# Fitting an antibody Fv to a Nif11 domain

How can an antibody grip a surface where greasy helical side chains lie among charges, next to a loop with exposed backbone? Burying hydrophobic groups pays, but polar groups covered along the way need new partners. That is the problem posed by this Nif11 domain-containing protein from Desulfovibrionaceae.

Target sequence: MTLIEHGELVRRALEYVQEERCRRPDAPLSSLLDEAGMRFNLTPLDAAQLARLFSETGQEPSAPCKR

Starting Fv: VH: QVQLVQSGAEVKKPGSSVKVSCKASGGSSSVLPISWVRQAPGQGLEWMGWILAVFGSTNYAQKFQGRVIITADESSNTAYMELNSLKSEDTAVYYCAKRRPFFDSSGSLNLRGAMHIWGQGTMVTVSS VL: DIVLTQTPLSLPVSLGDQASISCRSSQSLLDSDGNNYLHWYLQKPGQSPKLLIYKASNRASGVPDRFSGSGSGTDFTLKISRVEAEDLGVYFCSQTVYESPTTFGAGTKLELK

Co-folded model of the target and the binder:
């Protein structure tokens, strides 16, 4: 049985949200974050902290997605 | 609006340690990522290191490697900086500061932004 | 570590003057993503630093348009078109190009003649 490091699961969840935000630009960010939390089995605390990282970008214009 | 509130001033003897706290408050902000920067009296700014606890990551400036421990309690939105083996030249104001993430041109969340929110600073005086 | 050299170290002005502050980097701050990772801060006496300009030329929220940043690669400039009393203090440039050590310039003190 292999345990995945706590930080690695969150890192994978971040990558998922980044990719899906590009593929589905009309999808609400909150929906993408919920998907990531479920897919990577994030704790409620980790899911909330990941969401906070993304919410900080919503206070300034972001670069267009090029993916 | 988000504020970073630091613990109060401290007077320490050489050879001891200090632990400064930095609490994010106001709105939904977090202590991720948090940097620590110090400023000796009449001197410039010196970056000490940073933490992104949700990824289990810390980075320390080489000068402080082995003497500084940066930690965070995500549930309380509080970061900590502990500096060990204090010397008189460690007398300084210690700041915590929060970087602004942004999406770079590849669509990746980039954490190399400027420090847009700073704590009020914590004076640490090291003297006999 | 990347060394940032600011000039001048002291800049005496009269209110209403234009001021110009230089920051030169020992290495290019222009990353392959096209961004210059050079930022400007103002520290007023007794206060924490405050962000003015990020990524060379972008004004932070609430910063008056009399502040402008320019430059790329190794040479950067902060300009203040009409100095006001509230602009006095020490200006620092800082870089975040590399993952490890952020560094700062030594500062430029903007002060009245």
């Amino acid at each position: 049985m292999t345990l995945i490091e706590h930080g690695e699961l969150v890192r994978r969840a971040l990558e998922y949200v980044q990719e899906e935000r590009c593929r589905r630009p009309d999808a609400p960010l909150s929906s993408l974050l919920d998907e990531a939390g479920m897919r990577f089995n994030l704790t409620p605390l980790d899911a909330a902290q990941l969401a906070r990282l993304f919410s900080e970008t919503g206070q300034e214009p972001s670069a267009p997605c090029k993916r | 609006q988000v504020q970073l509130v630091q613990s109060g001033a401290e007077v320490k003897k050489p050879g001891s340690s200090v632990k400064v706290s930095c609490k994010a408050s106001g709105g939904s902000s977090s202590v991720l990522p948090i940097s620590w920067v110090r400023q000796a009296p009449g001197q410039g700014l010196e970056w000490m290191g940073w933490i992104l606890a949700v990824f289990g990551s810390t980075n320390y400036a080489q000068k402080f490697q082995g003497r500084v421990i940066i930690t965070a309690d995500e549930s309380s939105n509080t970061a900590y900086m502990e500096l060990n083996s204090l010397k008189s030249e460690d007398t300084a104001v210690y700041y915590c500061a929060k970087r602004r993430p942004f999406f770079d041109s590849s669509g990746s969340l980039n954490l190399r932004g400027a420090m847009h929110i700073w704590g009020q600073g914590t004076m640490v005086t090291v003297s006999s | 570590d990347i060394v940032l050299t600011q000039t001048p170290l002291s800049l005496p002005v009269s209110l209403g003057d234009q001021a110009s502050i230089s920051c030169r980097s020992s290495q290019s701050l222009l990353d392959s993503d096209g961004n210059n990772y050079l930022h400007w801060y103002l520290q007023k006496p007794g206060q924490s630093p405050k962000l003015l300009i990020y990524k060379a030329s972008n004004r932070a929220s609430g910063v008056p348009d009399r502040f402008s940043g320019s430059g790329s690669g190794t040479d950067f400039t902060l300009k203040i078109s009409r100095v006001e009393a509230e602009d006095l203090g020490v200006y620092f440039c800082s870089q975040t190009v590399y993952e490890s050590p952020t560094t700062f310039g030594a500062g430029t003190k903007l002060e009245l003649k």

All structures and binding outcomes here are computed, and none is measured. Numbering runs sequentially along each chain. Antibody residues carry a VH or VL label, and unlabelled residues belong to the target. Each variant is compared with the template, the best design so far.

## The helical face and its edges

Q: True or false: VH S28→G/S29→R/F55→L/F103→I strengthens binding to the target.

A: False; predicted binding gets weaker, and the variant cannot be placed reliably. In the template, VH F55 covers V10, R11, L14 and L53, while VH F103 lies against R21, F54 and T57. Shrinking both may cost hydrophobic contact, but the substitutions near R52, at VH 28 and 29, could also matter.

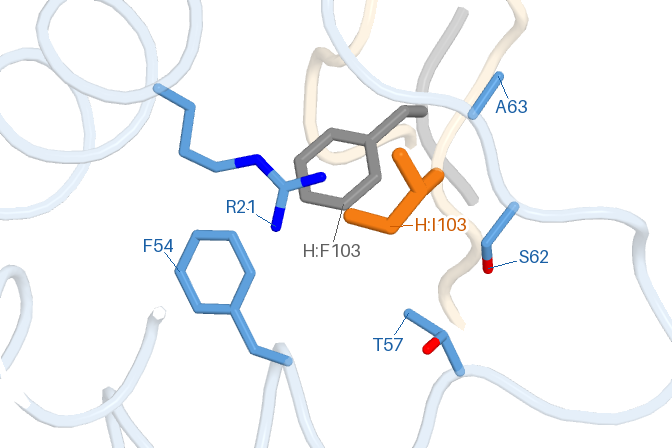
VH F103→I near R21, F54 and T57, with the old side chain gray, the new one orange and target residues blue. Only one of the repeated predictions is pictured each time, with dashes for its possible hydrogen bonds; the discussion ignores those that don't recur across predictions.

Q: What's the verdict on VH S105→G?

A: Neutral, with predicted binding essentially unchanged. Serine and glycine both just graze A63, P64 and K66, so the hydroxyl seems dispensable here. A salt bridge appears between VL K55 and E60, without a clear benefit. The template stays.

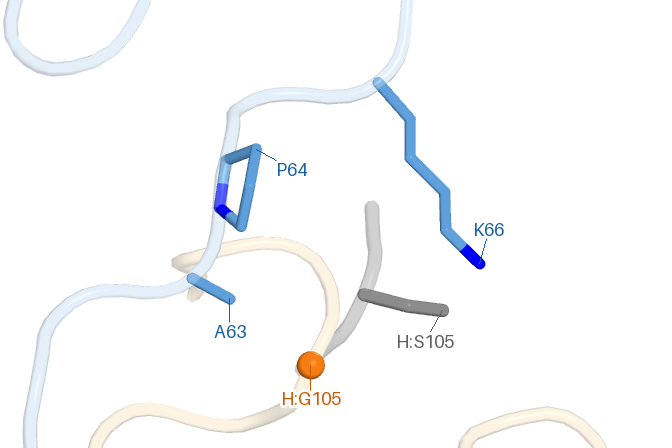
VH S105→G beside A63, P64 and K66.

Q: Does VH V54→I/P101→L reduce binding to the target?

A: No, it increases predicted binding, and this becomes the template. VH I54 keeps valine's contacts with V10 and Q49 but leaves D46. VH L101 trades L53 and E56 for T57 and a backbone hydrogen bond with G58. Replacing proline frees a backbone NH and loosens the loop, which may help, though neither substitution is tested alone.

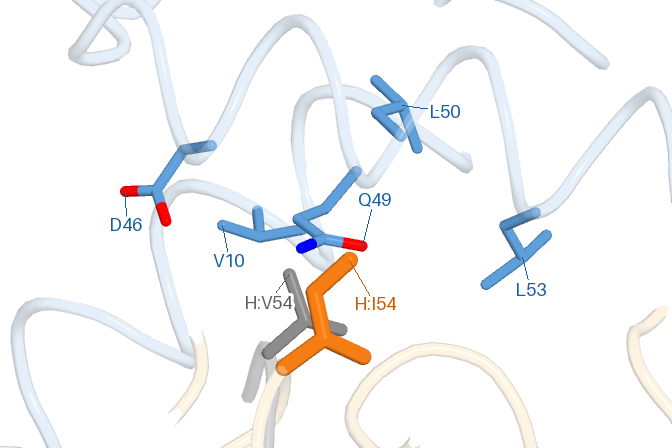
VH V54→I among V10, D46, Q49, L50 and L53.

Q: True or false: VH F55→T/D104→E strengthens binding.

A: False; predicted binding is far weaker, with no dependable pose. Threonine is probably too small and polar to replace the ring against V10 and R11. VH D104 only skims Q59 and E60, but a longer acid might meet repulsion from E60.

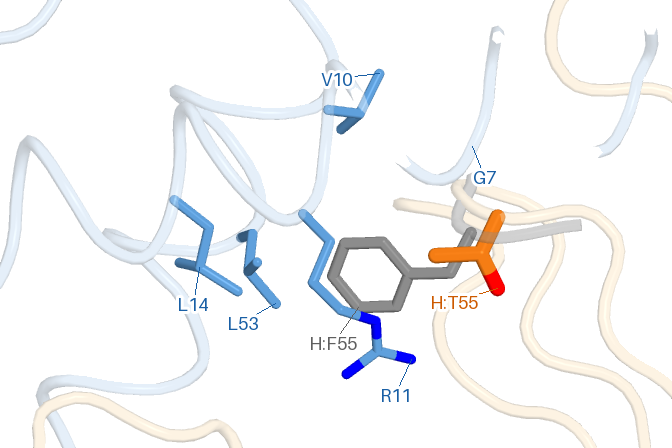
VH F55→T near V10, R11, L14 and L53.

## CDR-H3 and CDR-H2 along the helices

Q: What's the verdict on VH S108→R?

A: Favourable: predicted binding improves, and the arginine joins the template. Serine has no stable contact, whereas arginine brushes Q18 and E19. Its positive charge may suit this acidic edge, although no salt bridge forms. The benefit could also be indirect, since VH S105 gains a backbone hydrogen bond with C65, VH F55 gains one with R11, and VH L109 reaches L14.

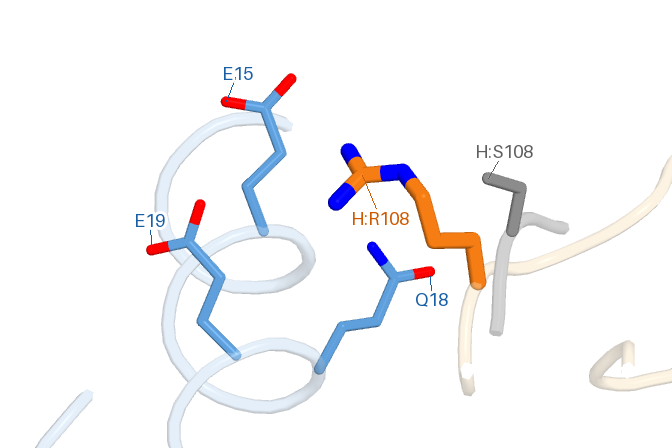
VH S108→R near E15, Q18 and E19.

Q: Does VH L52→F reduce binding?

A: No, predicted binding holds. Leucine makes no lasting contact and the larger ring only just reaches L53, apparently burying too little to matter. The template keeps leucine.

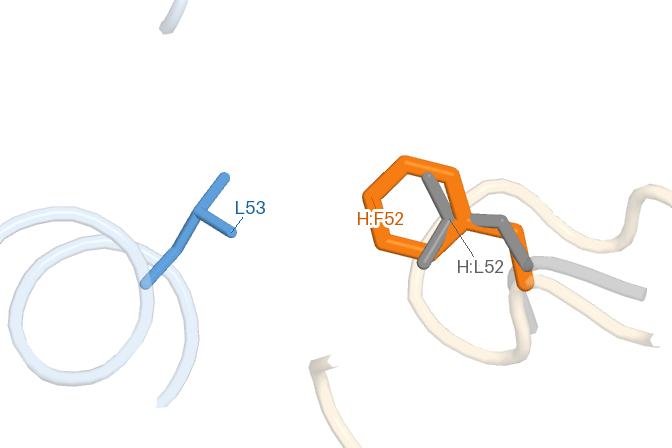
VH L52→F beside L53.

Q: True or false: VH L101→F/F103→L strengthens binding.

A: False; predicted binding drops sharply. VH F101 adds contact with L53 and E56, and VH L103 with L14 and Q18. However, position 103 loses its backbone hydrogen bonds with G58, Q59 and E60, and the bond from VH S105 to C65 goes too. Extra hydrophobic contact seems a poor exchange for pairing with the target's loop.

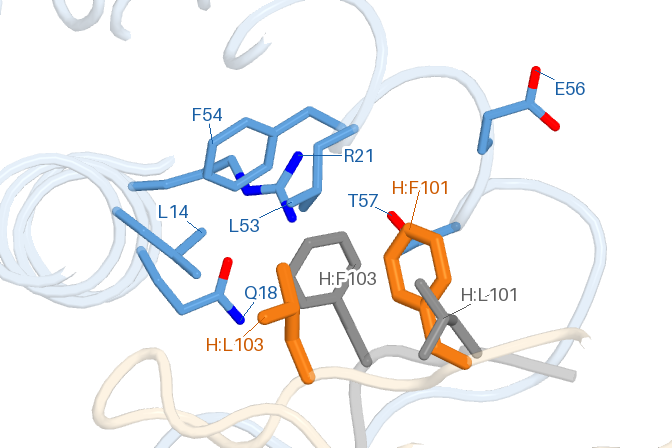
VH L101→F/F103→L near L14, Q18, L53, F54 and T57.

Q: What's the verdict on VH I54→V/R100→Q/F102→Y/R108→S?

A: Unfavourable, with weaker predicted binding. Valine has only a faint hold on V10 and Q49, and serine gives up the approach to Q18 and E19. VH Y102 adds G58 to its contact with E60, while neither residue at VH 100 engages the target. Undoing earlier substitutions is a plausible cause, but the effects cannot be separated.

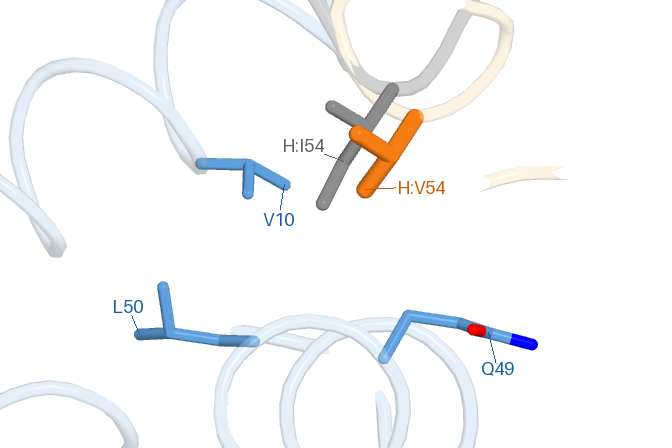
VH I54→V beside V10, Q49 and L50.

Q: Does VH F55→L/L101→P reduce binding?

A: Yes, it greatly reduces predicted binding. Leucine at VH 55 keeps V10 and R11 but falls short of L14. Proline moves the contact of VH 101 from T57 to E56, and VH F103 turns toward R21, losing its hydrogen bonds with G58 and Q59. Both the helical patch and the loop pairing appear to suffer.

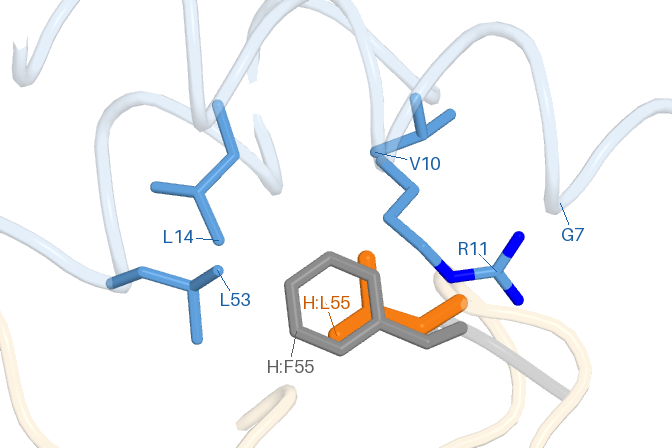
VH F55→L near V10, R11 and L14.

## The tip of CDR-H3

Q: True or false: VH D104→W/S105→V strengthens binding.

A: False; predicted binding is much weaker, and no convincing pose emerges. In the template, these positions form backbone hydrogen bonds with Q59 and C65, respectively. A bulky indole beside a branched valine may prevent such a close approach.

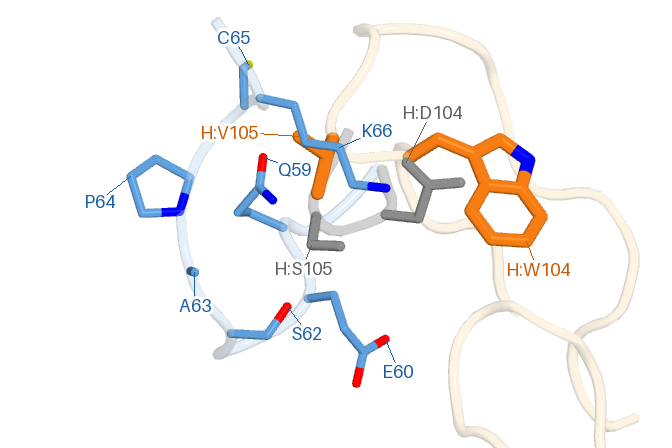
VH D104→W/S105→V laid onto the template's pose, beside the target's loop from Q59 to K66.

Q: What's the verdict on VH R108→F?

A: Strongly unfavourable, with far weaker predicted binding. The ring rests against Q18 more fully than arginine does, yet the hydrogen bonds from VH F103 to Q59 and VH S105 to C65 disappear. Since serine also does worse than arginine, this position seems to reward positive charge or a long, flexible polar chain.

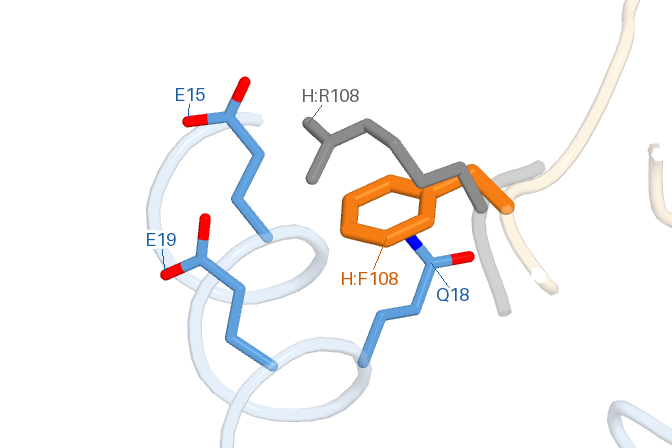
VH R108→F near E15, Q18 and E19.

Q: Does VH I54→V/S105→L reduce binding?

A: Yes, predicted binding falls steeply. Valine still meets V10 and Q49. VH L105 leans on E60 and loses the backbone bond with C65, while VH F103 loses its bond to Q59. Bulk at VH 105 may displace the loop, though valine could share the blame.

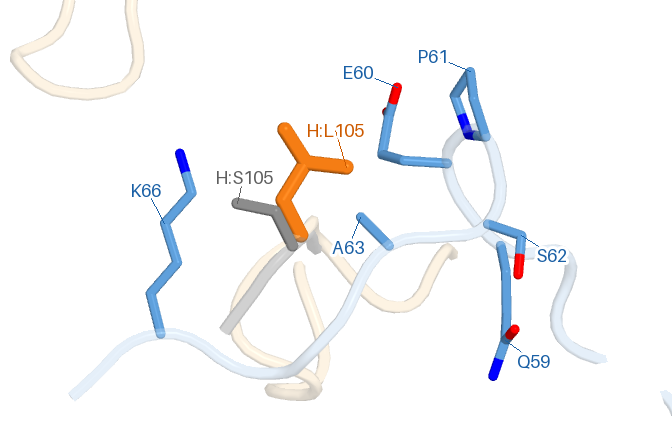
VH S105→L near Q59, E60, S62 and A63.

Q: True or false: VH G27→P/F102→L/S105→G/G107→K strengthens binding.

A: False; predicted binding is far weaker, and the pose is uncertain. In the template, VH G27 sits lightly by E56, VH F102 against E60, and VH G107 by Q18 and C65. Replacing those glycines may restrict the loops. Glycine at VH 105 is harmless in the starting design, but that predates the bond with C65, so no culprit stands out.

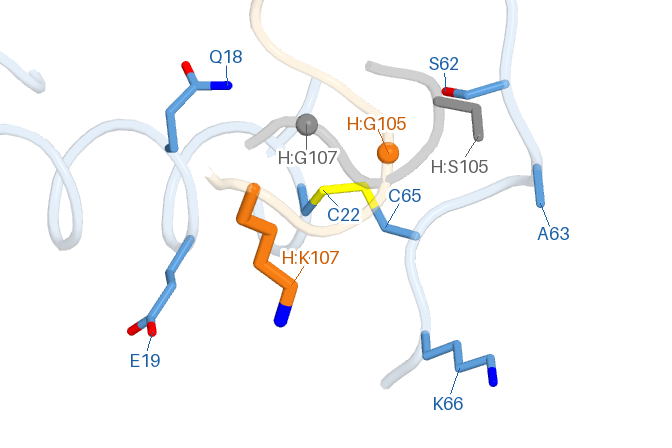
VH S105→G/G107→K near Q18, E19, C22 and C65.

## Across the three VH loops

Q: What's the verdict on VH S30→T/L52→F/S57→E/A114→P?

A: Favourable: predicted binding improves, and all four substitutions enter the template. VH E57 turns serine's hydrogen bond with R11 into a salt bridge, and VH F52 now settles against L53. VH T30 and VH P114 have no steady contact, but VH S29 gains contacts with R52 and E56. The charge pair is an appealing explanation, though untested alone; phenylalanine by itself is neutral.

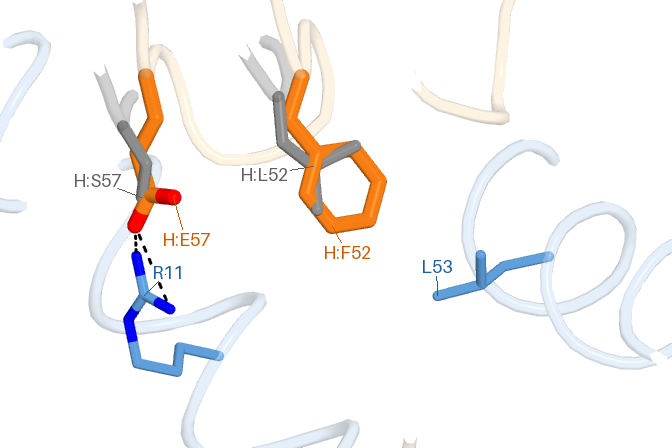
VH L52→F/S57→E beside L53 and R11.

Q: Does VH P33→F/F102→Y reduce binding?

A: Yes, it reduces predicted binding. Neither residue at VH 33 holds the target, yet VH V31 loses Q49 and E56, and VH L32 loses E56, suggesting that CDR-H1 shifts. VH Y102 only skims T57 and G58, whereas phenylalanine lies against G58 and E60.

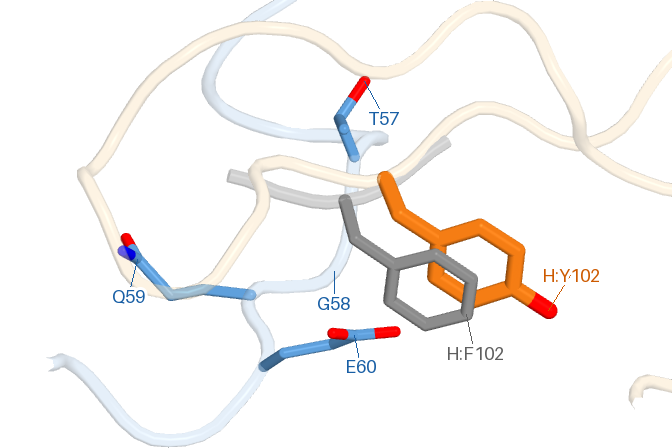
VH F102→Y along T57, G58, Q59 and E60.

Q: True or false: VH V31→G/L101→N/D104→N/S105→W strengthens binding.

A: False; predicted binding is much weaker. Glycine abandons most of valine's contact with Q49, R52, L53 and E56. VH N101 preserves the bond with G58, and VH N104 stays peripheral. VH W105 reaches A63 and P64 but forfeits the bond with C65. Both the gap at VH 31 and the bulk at VH 105 could hurt.

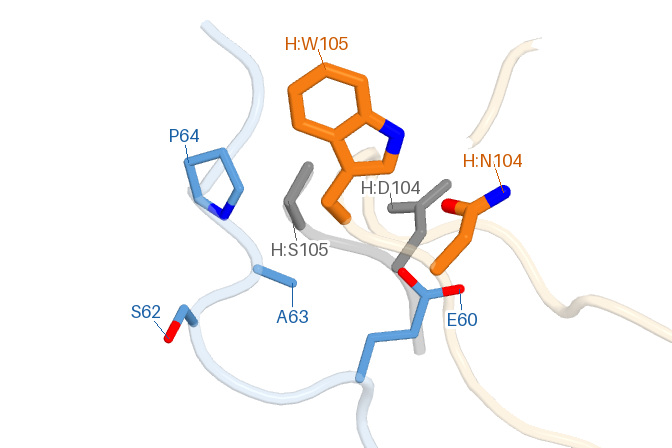
VH D104→N/S105→W near E60, S62, A63 and P64.

Q: What's the verdict on VH F102→Y alone?

A: Neutral. Predicted binding is essentially unchanged, and the template stays. Either ring lies against G58 and E60, so the hydroxyl seems to add little. This points to VH P33→F as the likelier cause of the earlier paired loss.

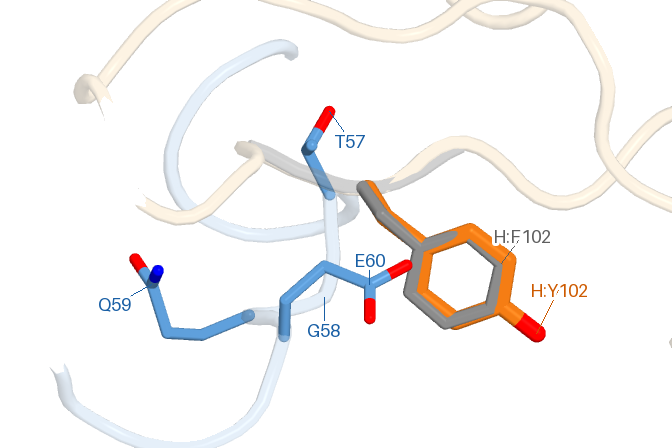
VH F102→Y beside G58, Q59 and E60.

Q: Does VH L101→I/F103→L reduce binding?

A: Yes, it greatly reduces predicted binding. Isoleucine keeps the bond with G58 and adds contact with T57. VH L103 again shifts toward L14 and Q18, keeping its bond with G58 but losing those with Q59 and E60. The salt bridge from VL K55 to E60 also breaks. The phenyl ring may hold the loop in register, though it is never changed alone.

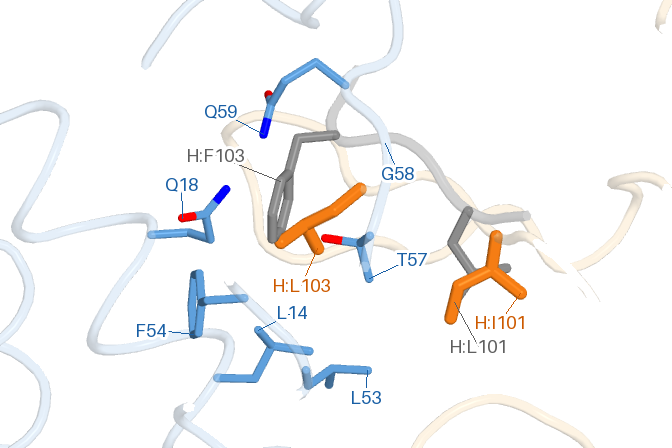
VH L101→I/F103→L near L14, Q18, F54, T57 and G58.

## What this target wants

The best design carries VH S30→T/L52→F/V54→I/S57→E/P101→L/S108→R/A114→P. Its predicted binding is far better than that of the start, with moderate confidence in the modelled interface.

Final Fv: VH: QVQLVQSGAEVKKPGSSVKVSCKASGGSSTVLPISWVRQAPGQGLEWMGWIFAIFGETNYAQKFQGRVIITADESSNTAYMELNSLKSEDTAVYYCAKRRLFFDSSGRLNLRGPMHIWGQGTMVTVSS VL: DIVLTQTPLSLPVSLGDQASISCRSSQSLLDSDGNNYLHWYLQKPGQSPKLLIYKASNRASGVPDRFSGSGSGTDFTLKISRVEAEDLGVYFCSQTVYESPTTFGAGTKLELK

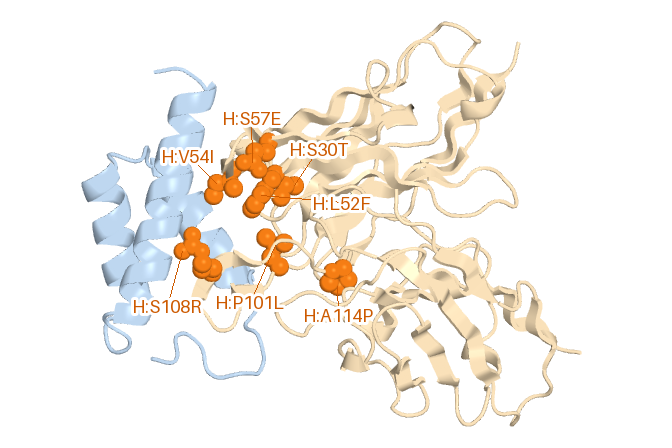
The final complex, with the target pale blue, the Fv pale orange and side chains that differ from the start as orange spheres.

On the helices, the predictions favor hydrophobic cover: VH V31 across Q49, R52, L53 and E56, VH I54 against V10 and L50, and aromatic rings at VH 55, by L14, and VH 103, by F54. Along the target's loop, they favor backbone pairing from G58 to E60 and at C65, with leucine at VH 101, phenylalanine or tyrosine at VH 102, and a small residue at VH 105.

Around the rim, the favored design matches charges: VH E57 with R11, VH K98 with E56, VL K55 with E60, and, more loosely, VH R108 near E19.

The predictions argue against phenylalanine at VH 108. Less directly, because these substitutions come in combinations, they discourage shrinking VH 55 or 103, enlarging VH 105, and replacing VH P33 with phenylalanine. New hydrophobic contact is predicted to be a poor bargain when it costs backbone hydrogen bonds to the target's loop.